# Reading a nanobody interface with a bacterial DUF861 protein

The starting design is a nanobody that sits with all three of its binding loops, CDR1 to CDR3, against a bacterial DUF861 domain-containing protein.

Target: MRATRDELPILFGAEPATVRGADWEGLRAMIVSLPAGTDLAPVLKGLPNDLCPCPHWGYVLKGRIRVTYAEGEEILRAGDLFYLPPGHTPLVEEDVEFVEFSRPAEHQAVLDVVERNVAAAGAA

Starting nanobody: QVQLQESGGGLVQAGGSLRLSCATSTHRLDLLTVAWFRQAPGKEREFVAVLFGLINRTDYANSVKNRFTISRDNAKNTVYLQMNSLKPEDTAVYYCAAVVLPFDAYRESDFDNWGQGTQVTVSS

Here is the predicted structure of the unmutated complex.
């Protein structure tokens, strides 16, 4: 089975900042698009140490992301195959598009926290 | 619902400046998209400026570009519109509007919450 970016349902966000994906054979396959300047730290509040605990495997199609860990950071660029261990926070430095794979339950637990942060912002 | 309250309007001579404030009830201004609209007598409400909180980007109507600046103070949960080089055609009621997260919100219908408006009058 296969899908283009636009055929994948949005799991979170709205254009131009989307996480699109589907659960295929026990793996969440995603295409993520995020504009430069996007900082996901605010939506991760409430996760352990306010960091994303969901491991990610992927490949950067374009752009640049700075990933911060509890100790240190790294830069992901177009053409990089990557693994993000638990405990990371991304900051988008150039408009990015990447493919990402995660376990569905672990990824959904993060999205549930993200959605609670979004709902709290609107509930004030 | 996010509550919005504009202030800072008034009477000013052409060429002068005003700073409008939009106090918000949210403590998550970092997740809000906030815009300014204006409505002159007998006209439809028109877009002026927008700040996309999560991606930290701003955009402006062509008629106000380089004269108006939208900004925010997250500690005070307040968005500002600095209006410089004011012209009589800037005379209008100015409204702030908010929605959580959309990054392509420009139209009146894209926003969920609205303030009551503040009058700006620019005399020649």
């Amino acid at each position: 089975m296969r899908a283009t970016r636009d055929e994948l349902p949005i799991l979170f966000g709205a254009e131009p900042a989307t996480v699109r994906g589907a659960d295929w054979e026990g793996l969440r396959a995603m295409i993520v698009s995020l504009p430069a300047g996007t900082d996901l730290a605010p939506v991760l509040k409430g996760l352990p140490n306010d960091l994303c605990p969901c491991p990610h495997w992927g490949y950067v199609l374009k752009g640049r992301i700075r990933v911060t860990y509890a100790e240190g950071e790294e830069i992901l660029r177009a053409g990089d195959l990557f693994y993000l261990p638990p405990g990371h926070t991304p900051l988008v430095e150039e408009d990015v598009e990447f493919v990402e794979f995660s376990r569905p339950a672990e990824h959904q637990a993060v999205l549930d926290v993200v959605e609670r942060n979004v709902a709290a912002a609107g509930a004030a | 619902q996010v509550q919005l309250q504009e202030s800072g309007g008034g009477l000013v001579q052409a060429g002068g400046s005003l700073r409008l404030s939009c106090a918000t009830s949210t403590h998550r201004l970092d997740l809000l998209t906030v815009a300014w609209f204006r409505q002159a007598p007998g006209k439809e409400r028109e877009f002026v400026a927008v700040l996309f909180g999560l991606i930290n980007r701003t955009d402006y109507a062509n008629s106000v570009k380089n004269r108006f600046t939208i900004s925010r103070d997250n500690a005070k949960n307040t968005v500002y519109l600095q209006m410089n080089s004011l012209k009589p055609e800037d005379t209008a009621v100015y409204y702030c509007a908010a929605v959580v997260l959309p990054f392509d919100a420009y139209r009146e219908s894209d926003f969920d919450n609205w303030g009551q408006g503040t009058q700006v009058t620019v005399s020649s």

Residues are numbered sequentially along each chain, without an antibody numbering scheme. Every structure and outcome here comes from computer prediction, and none from a laboratory measurement.

In CDR1, Arg28, Asp30 and Leu31 lie across the target's helical stretches around Pro42 and Asn117. In CDR2, Ile55 rests on target Pro35 and Thr38, while Arg57 forms a salt bridge with target Asp95. CDR3 sets Val100, Leu101 and Phe103 against a surface that includes target Phe12, Pro16 and Val118. Each step makes one or more swaps in the baseline, the best design so far.

## Step 1

Q: What happens with arginine in place of Pro102 and proline in place of Arg107, both in CDR3?

A: The pair is predicted to improve binding greatly and becomes the baseline. Neither position holds a steady target contact before or after. The gains appear in CDR2: Leu54 packs on target Leu40 and makes a backbone hydrogen bond with target Asp39, and Asn56 bonds to the backbone of target Gly37. Proline restricts a backbone, so moving it may reshape CDR3 and reseat the nanobody, but neither swap can be credited alone.

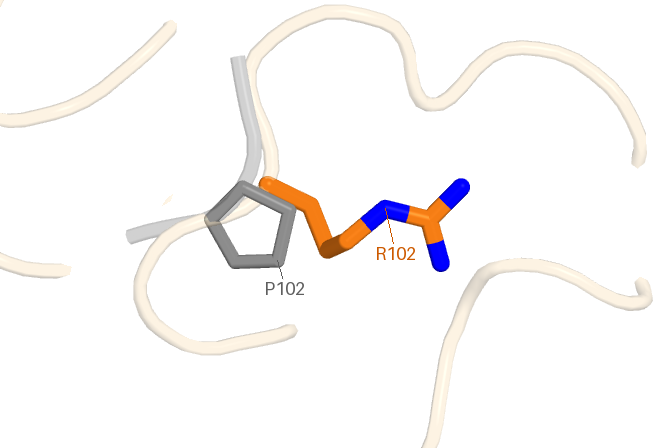
Arginine in place of Pro102, with the old side chain gray and the new one orange; target residues, blue in the close-ups, are too distant to draw here. Each close-up shows one of several predicted models, with close polar atoms joined by dashes; the text counts only contacts that most of the models share.

## Step 2

Q: How does lysine in place of Asp104, in CDR3, fare?

A: It is predicted to impair binding severely and is dropped. The aspartate has no steady target contact, whereas the lysine packs on target Glu15. That looks attractive, given their opposite charges, so the contacts do not explain the loss. Perhaps the aspartate supports the shape of its own loop.

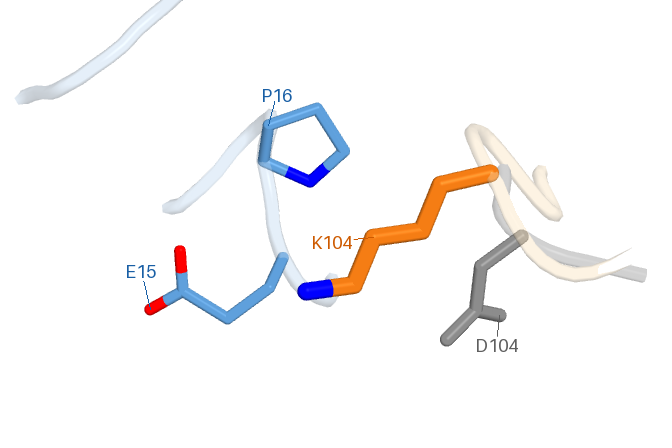
Lysine in place of Asp104, with target Glu15 and Pro16.

## Step 3

Q: Does glutamate in place of Asp30, in CDR1, make a difference?

A: The swap is predicted to improve binding, and it joins the baseline. Both residues pack on target Pro42. Glutamate carries the same charge on a longer side chain and may fit a little differently, though the contacts show no clear cause.

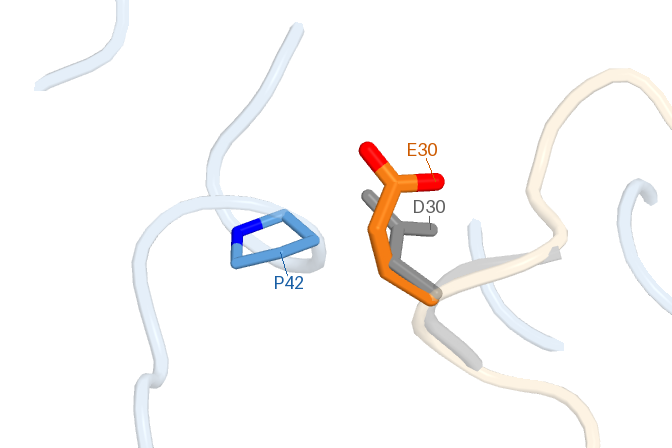
Glutamate in place of Asp30, beside target Pro42.

## Step 4

Q: What about methionine in place of Glu30, with tyrosine in place of Leu54 in CDR2?

A: Together they are predicted to impair binding sharply, and both are discarded. In the baseline, Glu30 packs on target Pro42, while Leu54 lies against target Phe12 and Leu40 and bonds to the backbone of Asp39. The variant cannot be placed reliably on the target. Tyrosine may crowd a spot suited to leucine, or the lost negative charge may matter.

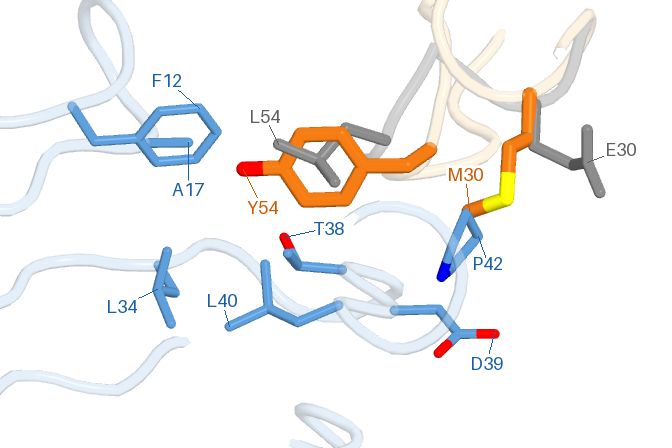
Tyrosine in place of Leu54 and methionine in place of Glu30, overlaid on the earlier pose near target Phe12, Asp39, Leu40 and Pro42.

## Step 5

Q: What follows from tyrosine in place of Phe111, in CDR3?

A: Predicted binding is essentially unchanged, so the baseline keeps phenylalanine. Neither ring makes steady contact with the target, which probably leaves the added hydroxyl little to do.

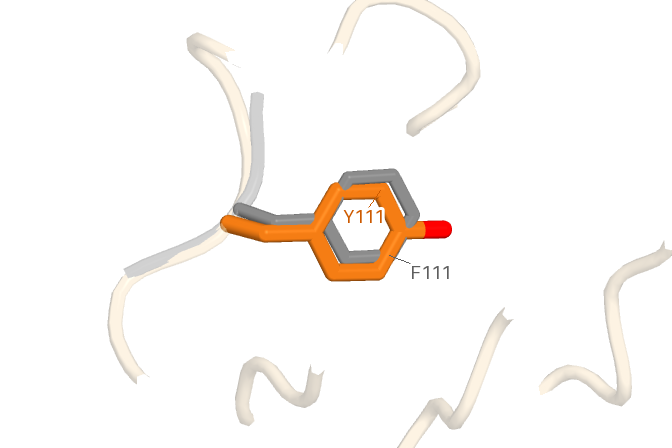
Tyrosine in place of Phe111, with no target residue near enough to draw.

## Step 6

Q: How does the design respond to serine in place of Arg28 in CDR1 and proline in place of Leu101 in CDR3?

A: This combination is predicted to impair binding and is set aside. Arg28 hydrogen-bonds to target Asn117 and packs on Lys45 and Ala121, while the short serine reaches only Ala121. Proline keeps Leu101's contact with target Val118 but loses Phe12. Either loss could outweigh any relief from taking a positive charge away from target Lys45.

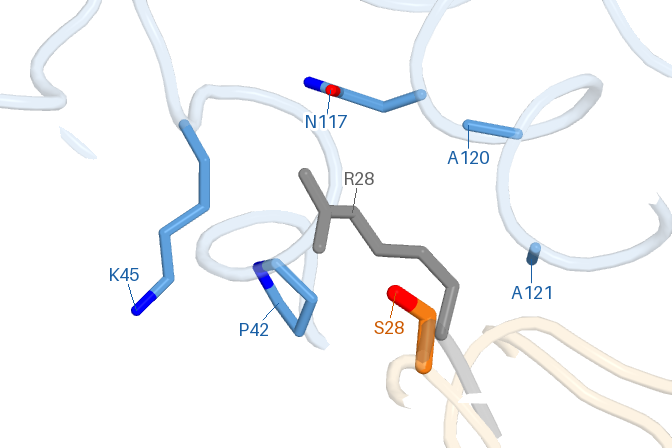
Serine in place of Arg28, with target Pro42, Lys45, Asn117 and Ala121.

## Step 7

Q: What comes of aspartate in place of Glu30, proline in place of Gly53 in CDR2, and tyrosine in place of Phe111?

A: The trio is predicted to improve binding, and all three enter the baseline. The restored Asp30 still packs on target Pro42 and now forms a salt bridge with target Lys45. Positions 53 and 111 remain without steady contacts. The nanobody's Leu54 trades target Leu40 for Pro42 and Val43, while Val2 loses its backbone bond to target Gly122 and Leu31 leaves target Ala121.

Earlier, aspartate trailed glutamate and the tyrosine was neutral. That makes stiffening of CDR2 by proline a tempting explanation, but this step does not isolate it.

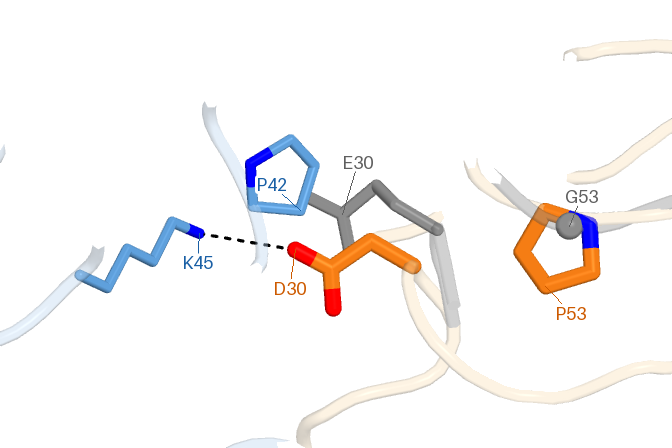
Aspartate in place of Glu30 and proline in place of Gly53, with target Pro42 and Lys45.

## Step 8

Q: What is the effect of aspartate in place of Leu32, in CDR1?

A: This swap is predicted to impair binding heavily, so leucine stays. Either residue only grazes target Ala121, but the neighbours shift. Thr26 loses its bond to the backbone of target Ala121, Val2 leaves target Gly122, and Leu31 moves from target Val43 to Ala121. Leucine may brace CDR1 from within, a role poorly suited to a charged side chain.

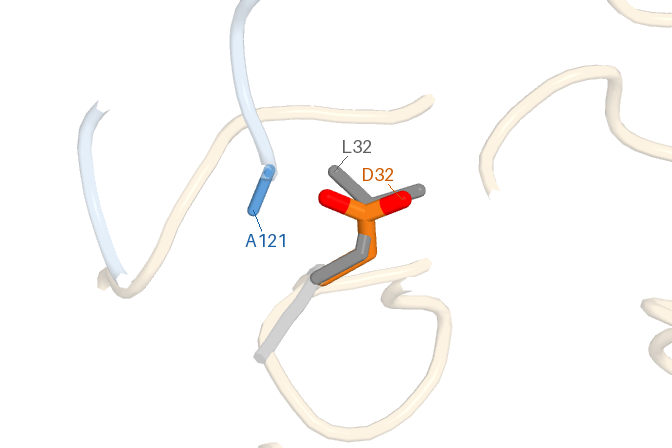
Aspartate in place of Leu32, near target Ala121.

## Step 9

Q: How does CDR2 fare with glutamine in place of Ile55, serine in place of Asn56 and lysine in place of Arg57?

A: The set is predicted to impair binding greatly and is not kept. Ile55 packs on target Pro16, Pro35 and Thr38, whereas polar glutamine just brushes Gly37 and Asp39. Serine touches target Gly37 without asparagine's hydrogen bond. Lysine, though positive, keeps neither arginine's salt bridge to target Asp95 nor its packing on Pro35. The loop seems to lose both hydrophobic and polar support, with each swap's share unknown.

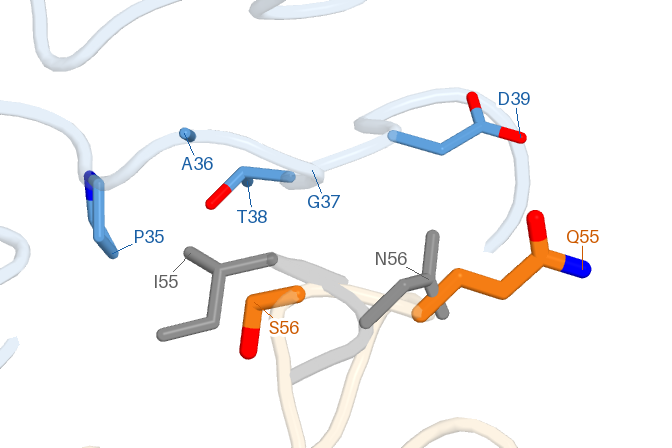
Glutamine in place of Ile55 and serine in place of Asn56, with the old binder overlaid on the new pose beside target Pro35 to Asp39.

## Step 10

Q: What results from serine in place of Arg28, tyrosine in place of Arg57 and serine in place of Phe103 in CDR3?

A: These swaps are predicted to impair binding sharply, and the baseline stands. Ser28 lacks arginine's hydrogen bonds to target Asn117 and the Pro42 backbone. Tyr57 finds no steady contact, giving up the salt bridge to target Asp95. Phe103 covers target Ala14 to Ala17, while serine packs only on Pro16 and adds a backbone bond to Glu15. The nanobody's Leu54 also slips off target Phe12, Pro42 and Val43, so the damage may be spread across the interface.

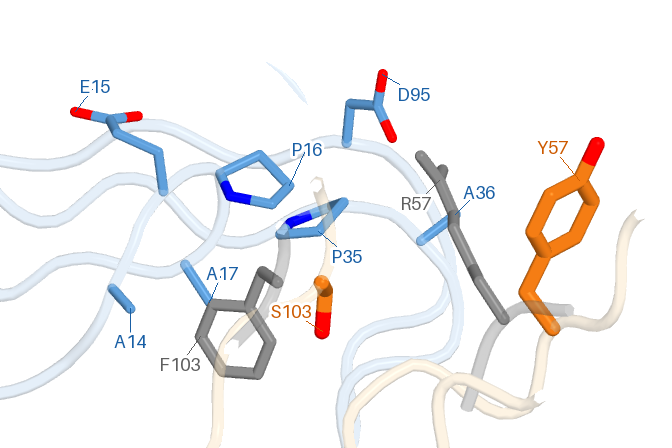
Serine in place of Phe103 and tyrosine in place of Arg57, with target Ala14 to Ala17, Pro35 and Asp95.

## Step 11

Q: What happens with glutamate in place of Thr26 and lysine in place of Arg28 in CDR1, plus histidine in place of Val100 in CDR3?

A: The change is predicted to impair binding severely and is left behind. All three original residues meet target Ala121, Thr26 through a hydrogen bond and the others by packing, and Val100 also touches target Val118. The variant yields no trustworthy pose. A larger, polar histidine may suit this nonpolar helix face badly, though the other swaps could also be responsible.

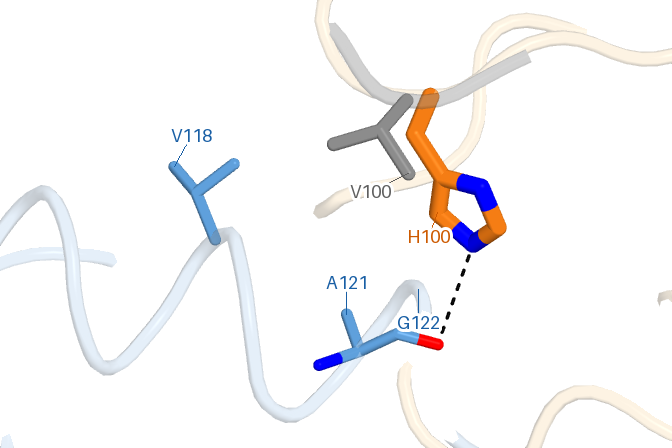
Histidine in place of Val100, with target Val118, Ala121 and Gly122.

## Step 12

Q: What does threonine in place of Arg28 do alone?

A: It is predicted to impair binding, so arginine remains. Threonine packs on target Ala121 but makes neither the bond to Asn117 nor the one to the Pro42 backbone. The nanobody's Leu31 shifts from target Pro42 toward Val118 and Ala121, and Val100 loses its hold on that helix. Arginine's reach appears to be worth its closeness to the like-charged target Lys45.

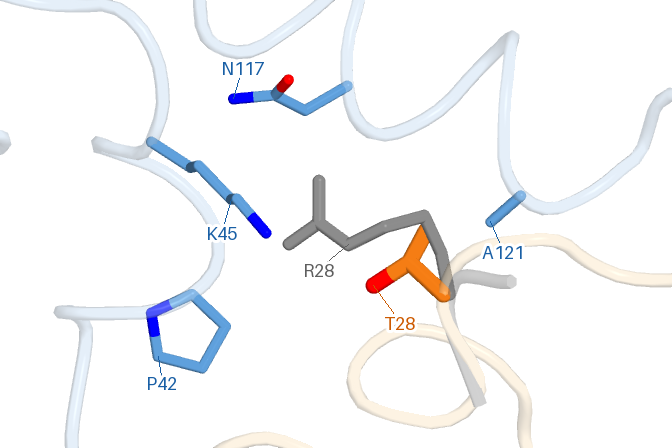
Threonine in place of Arg28, with target Pro42, Lys45, Asn117 and Ala121.

## Step 13

Q: And lysine in place of Arg28, on its own?

A: Lysine is predicted to impair binding and is not adopted. It keeps the hydrogen bond to target Asn117 and packs on Asn117, Ala120 and Ala121, but misses the Pro42 backbone. Length and charge seem insufficient here: arginine's broad guanidinium group may be what links the two helical stretches.

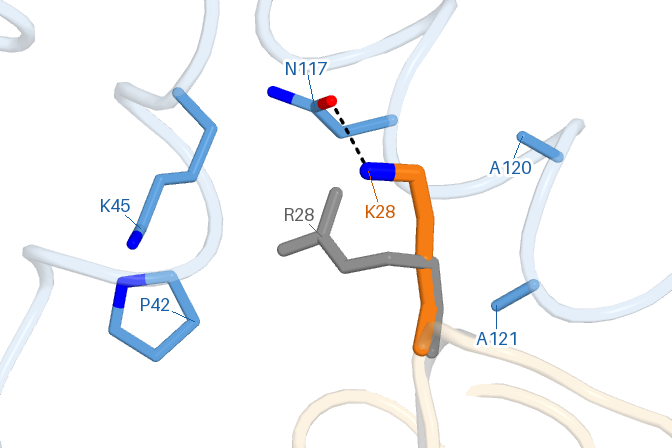
Lysine in place of Arg28, with target Pro42, Lys45, Asn117, Ala120 and Ala121.

## Step 14

Q: What about phenylalanine in place of Asp30, asparagine in place of Arg57 and proline in place of Val100?

A: Together they are predicted to impair binding greatly, and none is retained. No dependable pose emerges, so the new contacts are unknown. The swaps remove the charges that pair with target Lys45 and Asp95, and constrain the backbone where valine packs on target Val118 and Ala121. Any of these could contribute.

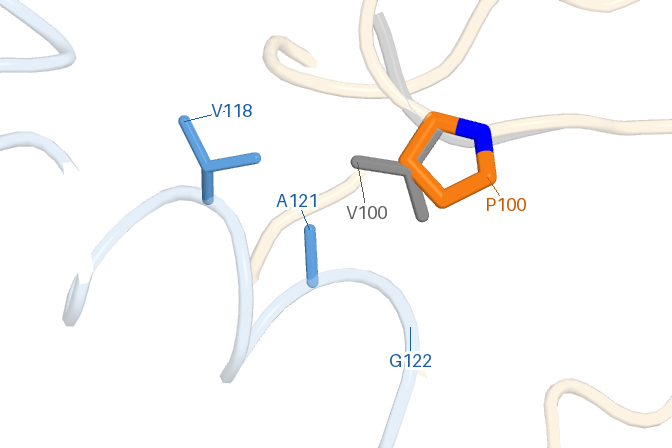
Proline in place of Val100, overlaid on the earlier pose beside target Val118, Ala121 and Gly122.

## Step 15

Q: How does the design fare with valine in place of Leu31, isoleucine in place of Val100 and tryptophan in place of Phe103?

A: The combination is predicted to impair binding heavily, leaving the baseline as it is. Leu31 packs on target Pro42, Val43 and Asn117, Val100 on target Val118 and Ala121, and Phe103 on target Ala14 to Ala17. The variant has no reliable placement, although every swap stays hydrophobic. Size and shape probably matter in at least one of these spots.

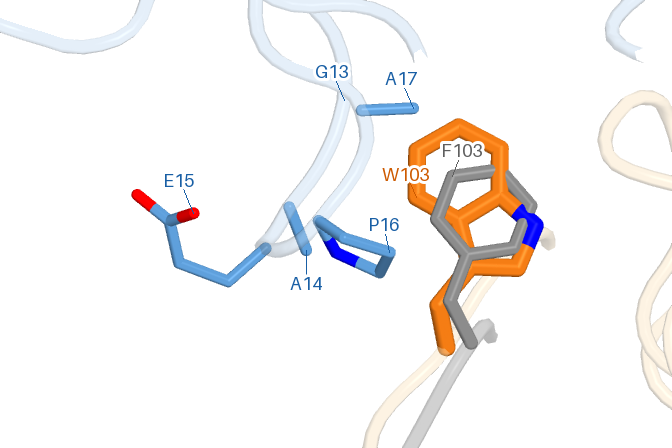
Tryptophan in place of Phe103, with target Gly13 to Ala17.

## The resulting design

The best design overall comes from step 7. It differs from the start by Pro53, Arg102, Pro107 and Tyr111, none of which steadily touches the target. It is predicted to bind far better than the start, with a confidently modelled interface.

Final nanobody: QVQLQESGGGLVQAGGSLRLSCATSTHRLDLLTVAWFRQAPGKEREFVAVLFPLINRTDYANSVKNRFTISRDNAKNTVYLQMNSLKPEDTAVYYCAAVVLRFDAYPESDYDNWGQGTQVTVSS

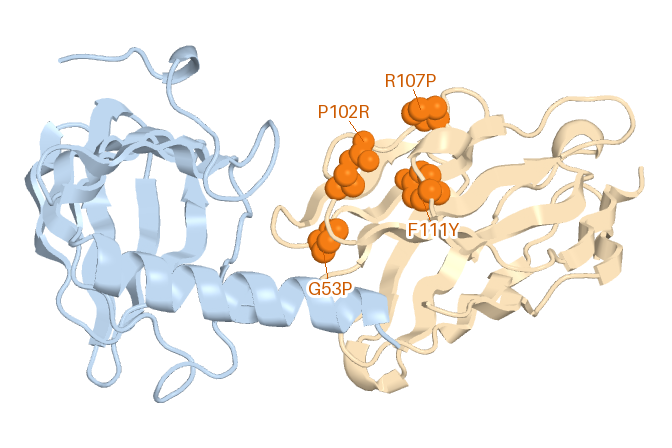
The final complex, with the target pale blue, the binder pale orange and the side chains that differ from the start as orange spheres.

## What this target wants

The predictions favor arginine at binder position 28, reaching target Asn117 and the Pro42 backbone, and an acidic residue at 30, near target Pro42 and Lys45. They favor leucines at 31 and 54 against target Pro42 and Val43, with Ile55, Asn56 and Arg57 holding the target's Pro35 to Thr38 loop and Asp95. Val100 and Leu101 cover target Val118, and Phe103 covers the loop around target Pro16. Apart from positions 28 and 30, these preferences rest on contacts and grouped swaps.

The predictions argue against threonine or lysine at binder position 28, aspartate at 32, lysine at 104, and replacing several contact residues at once. The larger lesson they suggest is to keep the contacting side chains and explore the loop positions that support them, including where prolines sit.